Nanobody replacements against a heavy-metal-associated domain

The target was a heavy-metal-associated domain-containing protein from Micromonosporaceae, possibly just one domain of it.

Target sequence: MHEAVTYHLIVSGLSGVLDAVSVNDTLQGLPGVHHAHTSARTGRCVVDADPTTCDPQQLATALTIAGYPTEVEHP

Starting nanobody: QVQLVESGGGLVQPGGSLRLSCAASGITSRILNGGWYRQAPGKQRELVARSPSAGIIDYADSVKGRFTISRDNDKSTVYLQMNSLKPEDTAVYYCNIISLILPTITPEESWGQGTQVTVSS

Predicted complex (target, then binder):
């Protein structure tokens, strides 16, 4: 019925693969997030989510408070 | 909705150690950021240490090398290990926690009631 959407985030402060895994785990524990993938090299984070449940600004805010400065990437 | 219980304060001689604990209850999500502040009589409250759940821990210059903040996410508890205590460390110590409240994905800041630390010979 509804479709998942893809959000794009830019995450700063990643020191390596373990930080990228931590970002993914943090996001995947949130309501409406189906999958998250973060590149430790570039900081680009791709999130598959239910747009009726969560919005990309909420995700960026949660990561930033958790210690990973994050912005929503929109063209 | 989040309630914080601080413990571990008390009276100690100069050079001694104390370990403060701050246990959060009522949290249905994760602690995003935890910290300790202190306020001596007649002074403004000041940051002692702040630990986001990830990333860089921030310490006041006056406590670097003597105090260590840590977290136990499974117990929703933030700790402050205080070594080499000085009379100047005498203050009420307050826990500050920022939690993520689910399912709304909403940050909420909470403060403890304070625990007294007295360093006196």
């Amino acid at each position: 019925m509804h479709e998942a959407v893809t959000y794009h985030l830019i995450v700063s402060g990643l020191s390596g693969v373990l930080d990228a895994v931590s970002v993914n785990d943090t996001l995947q524990g949130l309501p409406g997030v189906h999958h998250a993938h973060t590149s430790a090299r570039t900081g680009r984070c791709v999130v598959d989510a239910d747009p009726t449940t969560c919005d990309p600004q909420q995700l960026a805010t949660a990561l930033t408070i958790a210690g990973y400065p994050t912005e929503v990437e929109h063209p | 909705q989040v309630q914080l219980v601080e413990s571990g304060g008390g009276l100690v001689q100069p050079g001694g150690s104390l370990r403060l604990s701050c246990a959060a209850s009522g949290i249905t999500s994760r602690i995003l950021n935890g910290g300790w502040y202190r306020q001596a009589p007649g002074k403004q409250r000041e940051l002692v240490a702040r630990s986001p759940s990830a990333g860089i821990i921030d310490y006041a210059d006056s406590v670097k090398g003597r105090f260590t903040i840590s977290r136990d996410n499974d117990k929703s508890t933030v700790y402050l290990q205080m070594n080499s205590l000085k009379p100047e460390d005498t203050a009420v110590y307050y826990c500050n926690i920022i939690s993520l409240i689910l399912p709304t994905i909403t940050p909420e800041e909470s403060w403890g009631q304070g625990t007294q630390v007295t360093v006196s010979s």

The site comprised the target's helical S22, T26, G29, Q58, L59, T61, A62 and T64 to A66, and its loop residues L30, P31, V33, T53, C54, G67 and Y68. Numbering runs sequentially along each chain, with no antibody scheme. All structures and all gains, losses and neutral effects were computed, not measured. Each step was made on, and compared with, the best design so far; replacements always refer to the nanobody.

Step 1, A54S+P107Q, was predicted to be strongly deleterious. A54 in CDR2 had shared a backbone hydrogen bond with target A66 and touched target Y68, while P107 in CDR3 had rested on target I65. Both became more polar, but no reliable complex emerged to explain the loss.

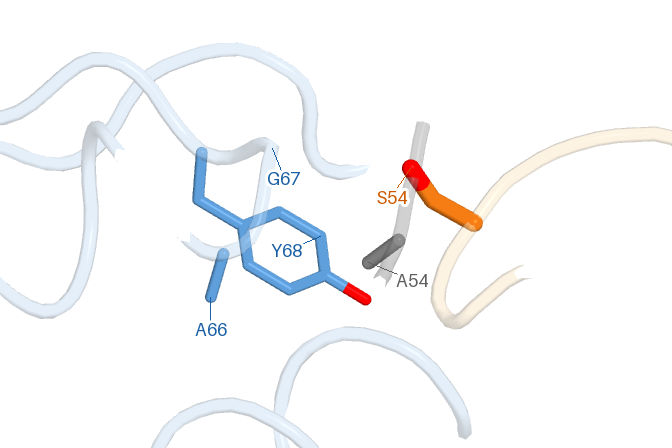
A54S beside target A66, G67 and Y68, with the old side chain gray, the new one orange and target residues blue. Only one of the repeated predictions is pictured each time, with dashes for its possible hydrogen bonds; the description keeps to bonds found in a majority of the models.

In step 2, A54T+I105Y was predicted to boost binding greatly. T54 kept alanine's contacts and added a hydrogen bond to target S22. In CDR3, I105 had lain against target L30, P31, C54 and Q58; tyrosine gave up L30, reached T53 and L59, and hydrogen-bonded to the P31 backbone. Each replacement plausibly helped by combining packing with a hydroxyl, and both were carried forward.

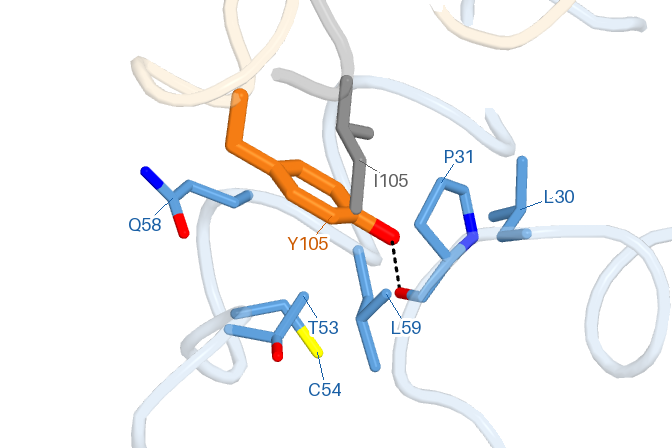
I105Y among target L30, P31, T53, C54, Q58 and L59.

For step 3, T54Y+Y105L, the predicted effect was strongly negative, and the binder could not be placed reliably. Leucine lacks the hydroxyl for tyrosine's bond to target P31, and a ring at 54 may have been too bulky beside target A66.

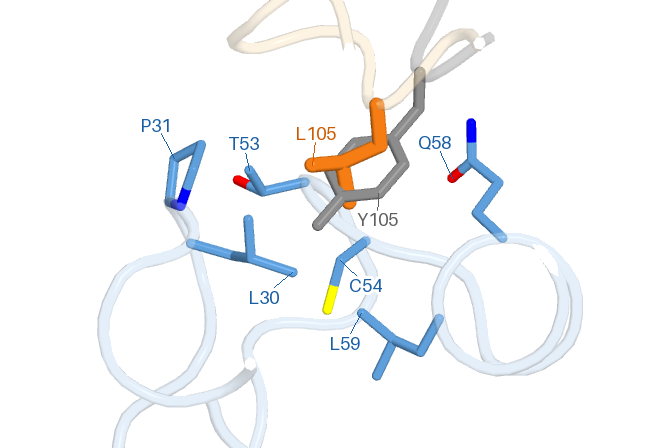
Y105L with target P31, C54, Q58 and their neighbors.

Step 4, S53V+I98F, was predicted to impair binding severely. Valine at CDR2 position 53 kept the backbone-to-backbone bond with target A66 but traded serine's additional hydrogen bond for nonpolar contact. F98 in CDR3 touched target I65 as isoleucine had, so its bulk brought no new partner.

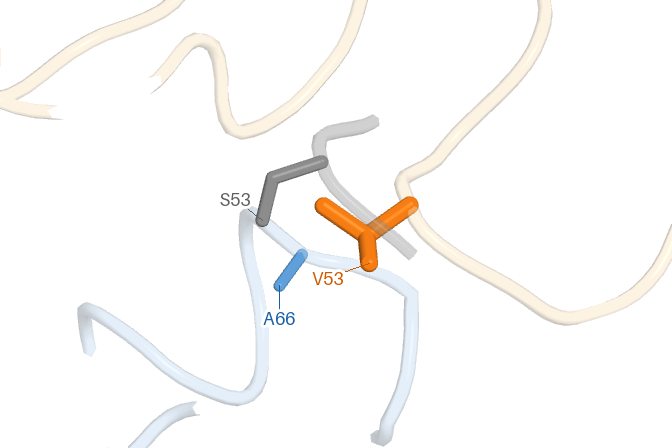
S53V next to target A66.

T54I+Y105Q, in step 5, was predicted to be very harmful. No dependable pose was obtained. Isoleucine removed the hydroxyl near target S22, and glutamine probably could not cover the patch around target P31 as a flat ring did.

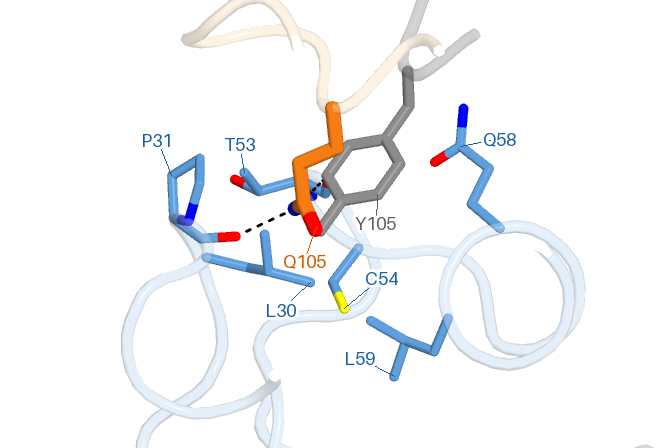
Y105Q near target L30, P31, Q58 and L59.

In step 6, P52T was predicted to improve binding. This CDR2 proline had only packed against target A66 and G67, whereas threonine hydrogen-bonded to the A66 backbone. Binder S53 switched its bonding from target A66 to T26, and binder R30 and N33 gained packing on target L30 and I65, respectively. Unlike proline, threonine can donate hydrogen bonds, which probably suited this exposed backbone at the helix end. It was kept.

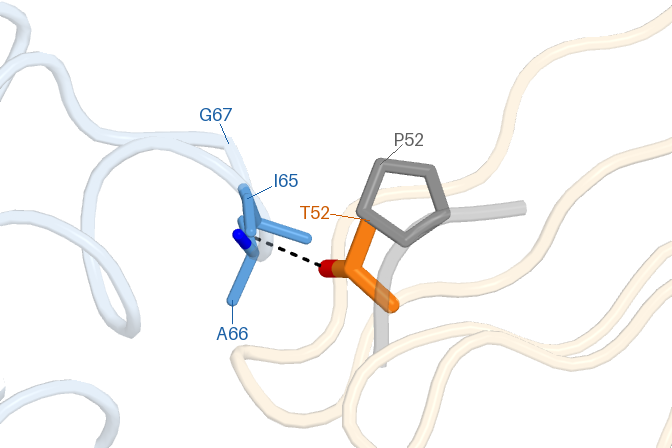
P52T alongside target I65, A66 and G67.

Step 7, L32F+Y105T, was predicted to diminish binding sharply. L32 in CDR1 had packed against target A62 and I65, but phenylalanine only grazed I65. T105 retained just target Q58, apparently too short to span tyrosine's patch. The binder also shifted, losing the hydrogen bonds from its N33 and S53.

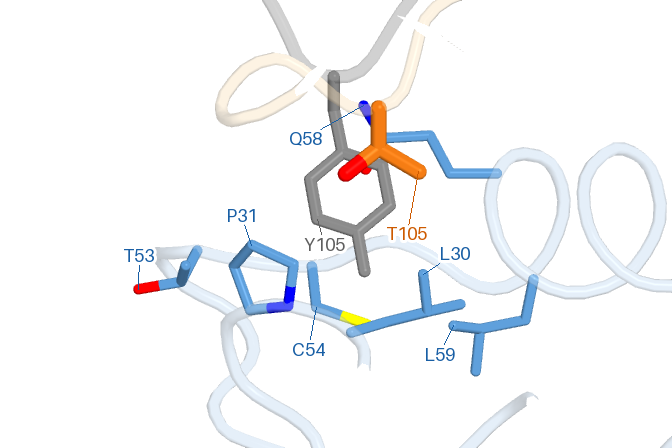
Y105T facing target P31, C54, Q58 and nearby residues.

The predicted effect of P107V, in step 8, was strongly negative, with no trustworthy pose. Valine is also nonpolar, so proline's value beside target I65 may have lain in holding CDR3 in shape.

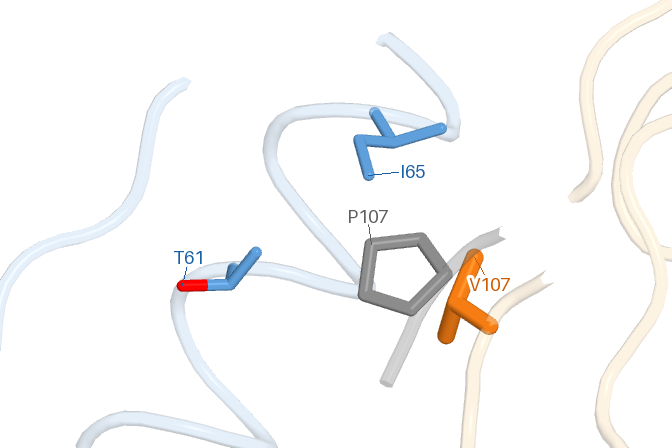
P107V overlaid on the earlier design's pose, near target T61 and I65.

Step 9, T54S+Y105M, was predicted to be highly deleterious, and its binding mode was unresolved. T54 by then packed against target T26 and Y68, which serine might do less well without the methyl group. Methionine offered neither the ring nor the hydroxyl that had met target P31.

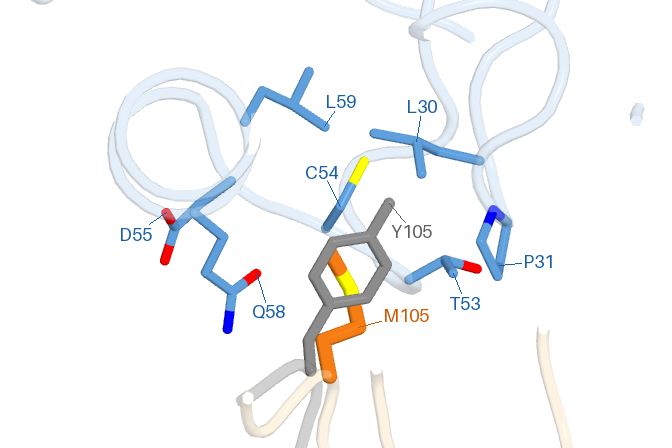
Y105M overlaid on the earlier design's pose, near target P31, C54, D55 and Q58.

In step 10, L32Y+I98M was predicted to impair binding greatly. Both original residues had packed against target I65. A larger ring and a more flexible chain may have fitted poorly there, though no reliable complex was available to show it.

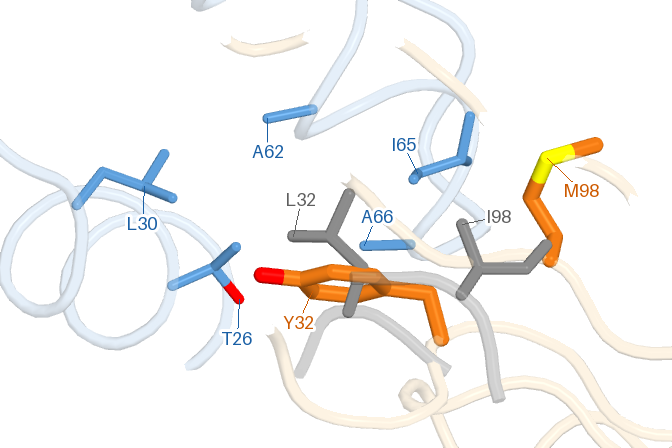
L32Y+I98M around target T26, L30, A62, I65 and A66.

I98F+P107A, in step 11, was predicted to be harmful. F98 still met target I65, but A107 only brushed target T61 and I65. Binder L32 lost its packing as binder I31 moved onto target L30, I65 and A66. Losing proline's rigidity could again have contributed.

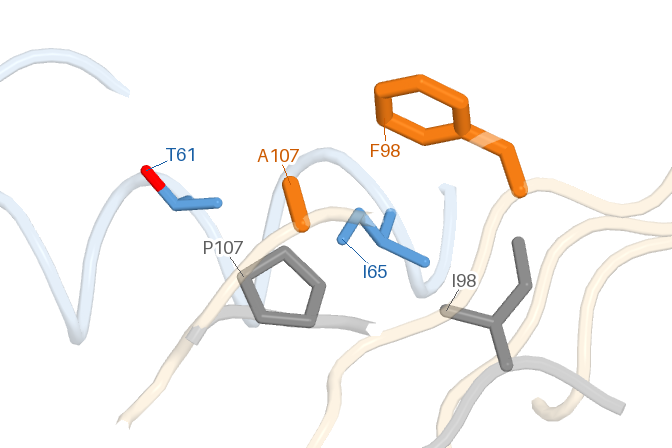
I98F+P107A beside target T61 and I65.

Step 12, L32D+S53H, was predicted to be neutral and was not kept. D32 scarcely reached target I65, and H53 packed against target A66 in place of serine's bond to target T26. Binder I31 took up target L30, A62 and I65, perhaps compensating for the missing leucine.

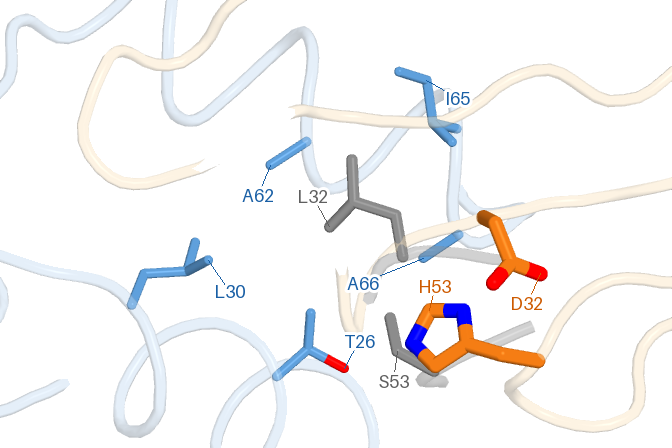
L32D+S53H near target T26, L30, A62, I65 and A66.

For I98T+Y105K, in step 13, the predicted effect was strongly negative. The complex could not be modelled with confidence. Threonine offered target I65 less nonpolar surface, and lysine brought a charge to the largely nonpolar patch around target P31, either of which could have been costly.

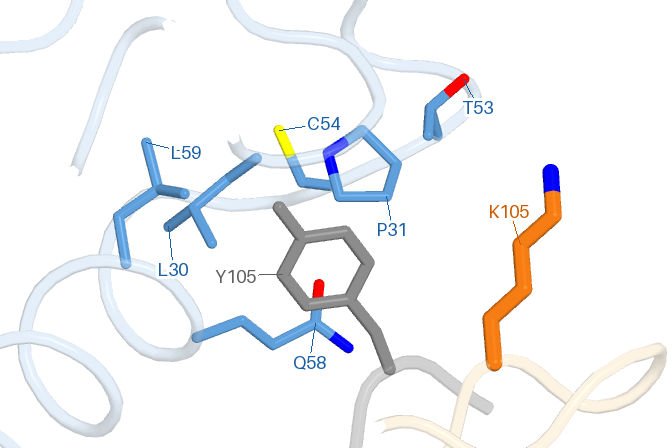
Y105K overlaid on the earlier design's pose, near target L30, P31, C54 and L59.

Step 14, R30Y+T54I, was predicted to diminish binding greatly. In CDR1, tyrosine kept arginine's contact with target L30 but not G29. I54 packed against target T26, A66, G67 and Y68, yet lost threonine's bond to the A66 backbone, and binder I56 left target Y68. Broader packing apparently did not offset these losses.

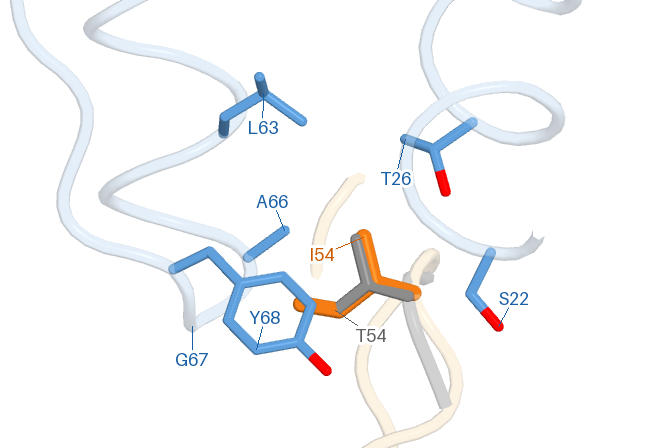
T54I among target S22, T26, L63, A66, G67 and Y68.

In step 15, S53T+L102Y was predicted to be very harmful. S53 had bonded through its backbone to target T26, and L102 in CDR3 had rested on target P31. Both replacements added bulk, but without a credible pose the cause remained unclear.

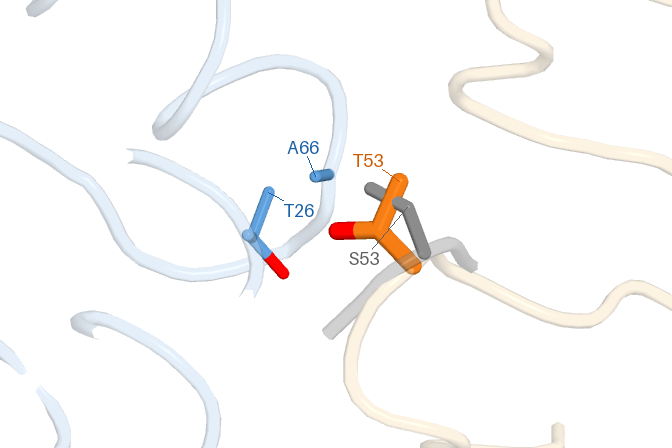
S53T overlaid on the earlier design's pose, near target T26 and A66.

Step 16, L32N+N33M, was predicted to be beneficial. N32 gave up leucine's packing and only skimmed target I65, while M33 packed against I65 without asparagine's backbone hydrogen bond. Binder I31 settled onto target L30, I65 and A66, and binder S53 and T54 left target T26. Methionine may have suited the nonpolar I65 better; I31 had moved similarly in steps 11 and 12 without a net gain. Both replacements were carried forward.

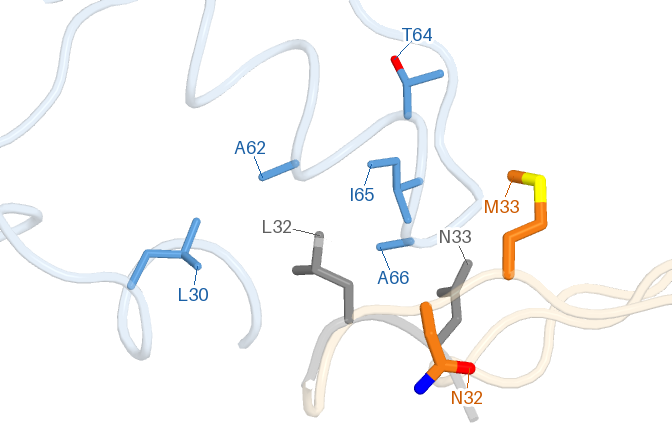
L32N+N33M beside target L30, A62, T64, I65 and A66.

T54Q+L100G, in step 17, was predicted to impair binding severely, leaving no reliable pose. Glutamine may have been too long to reproduce threonine's bond to the target A66 backbone. Glycine removed the CDR3 side chain that had covered target A62 and I65.

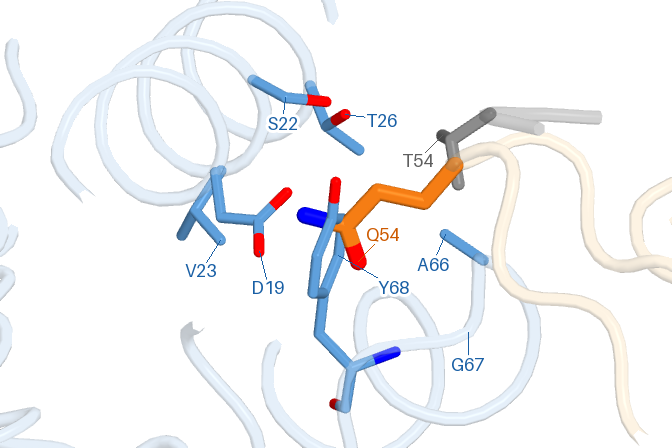
T54Q overlaid on the earlier design's pose, near target S22, T26, A66 and Y68.

The best design overall came from step 16 and carried L32N+N33M+P52T+A54T+I105Y. It was predicted to bind far better than the start, with a confidently modelled interface.

Final nanobody: QVQLVESGGGLVQPGGSLRLSCAASGITSRINMGGWYRQAPGKQRELVARSTSTGIIDYADSVKGRFTISRDNDKSTVYLQMNSLKPEDTAVYYCNIISLILPTYTPEESWGQGTQVTVSS

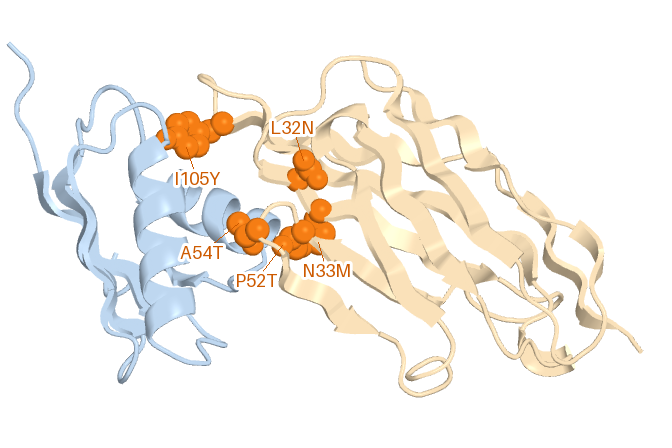
The final complex, with the target pale blue, the binder pale orange and side chains that differ from the start as orange spheres.

The predictions favored nonpolar side chains at binder positions 31, 33, 98 and 100, clustered around target I65, and small hydroxyl-bearing threonines at 52 and 54, bonding to the target A66 backbone beside binder I56 on target Y68. Around target P31 they favored tyrosine at 105, supplying both broad packing and a backbone hydrogen bond, supported by binder L102 and P103. Binder position 32 could be polar when I31 took over its packing.

The predictions argued against replacing binder P107, T54 or Y105, against aromatic rings at 32 or 98, and against branched side chains at 53. Only P52T and P107V were tested alone, so the other preferences remained inferences from paired replacements.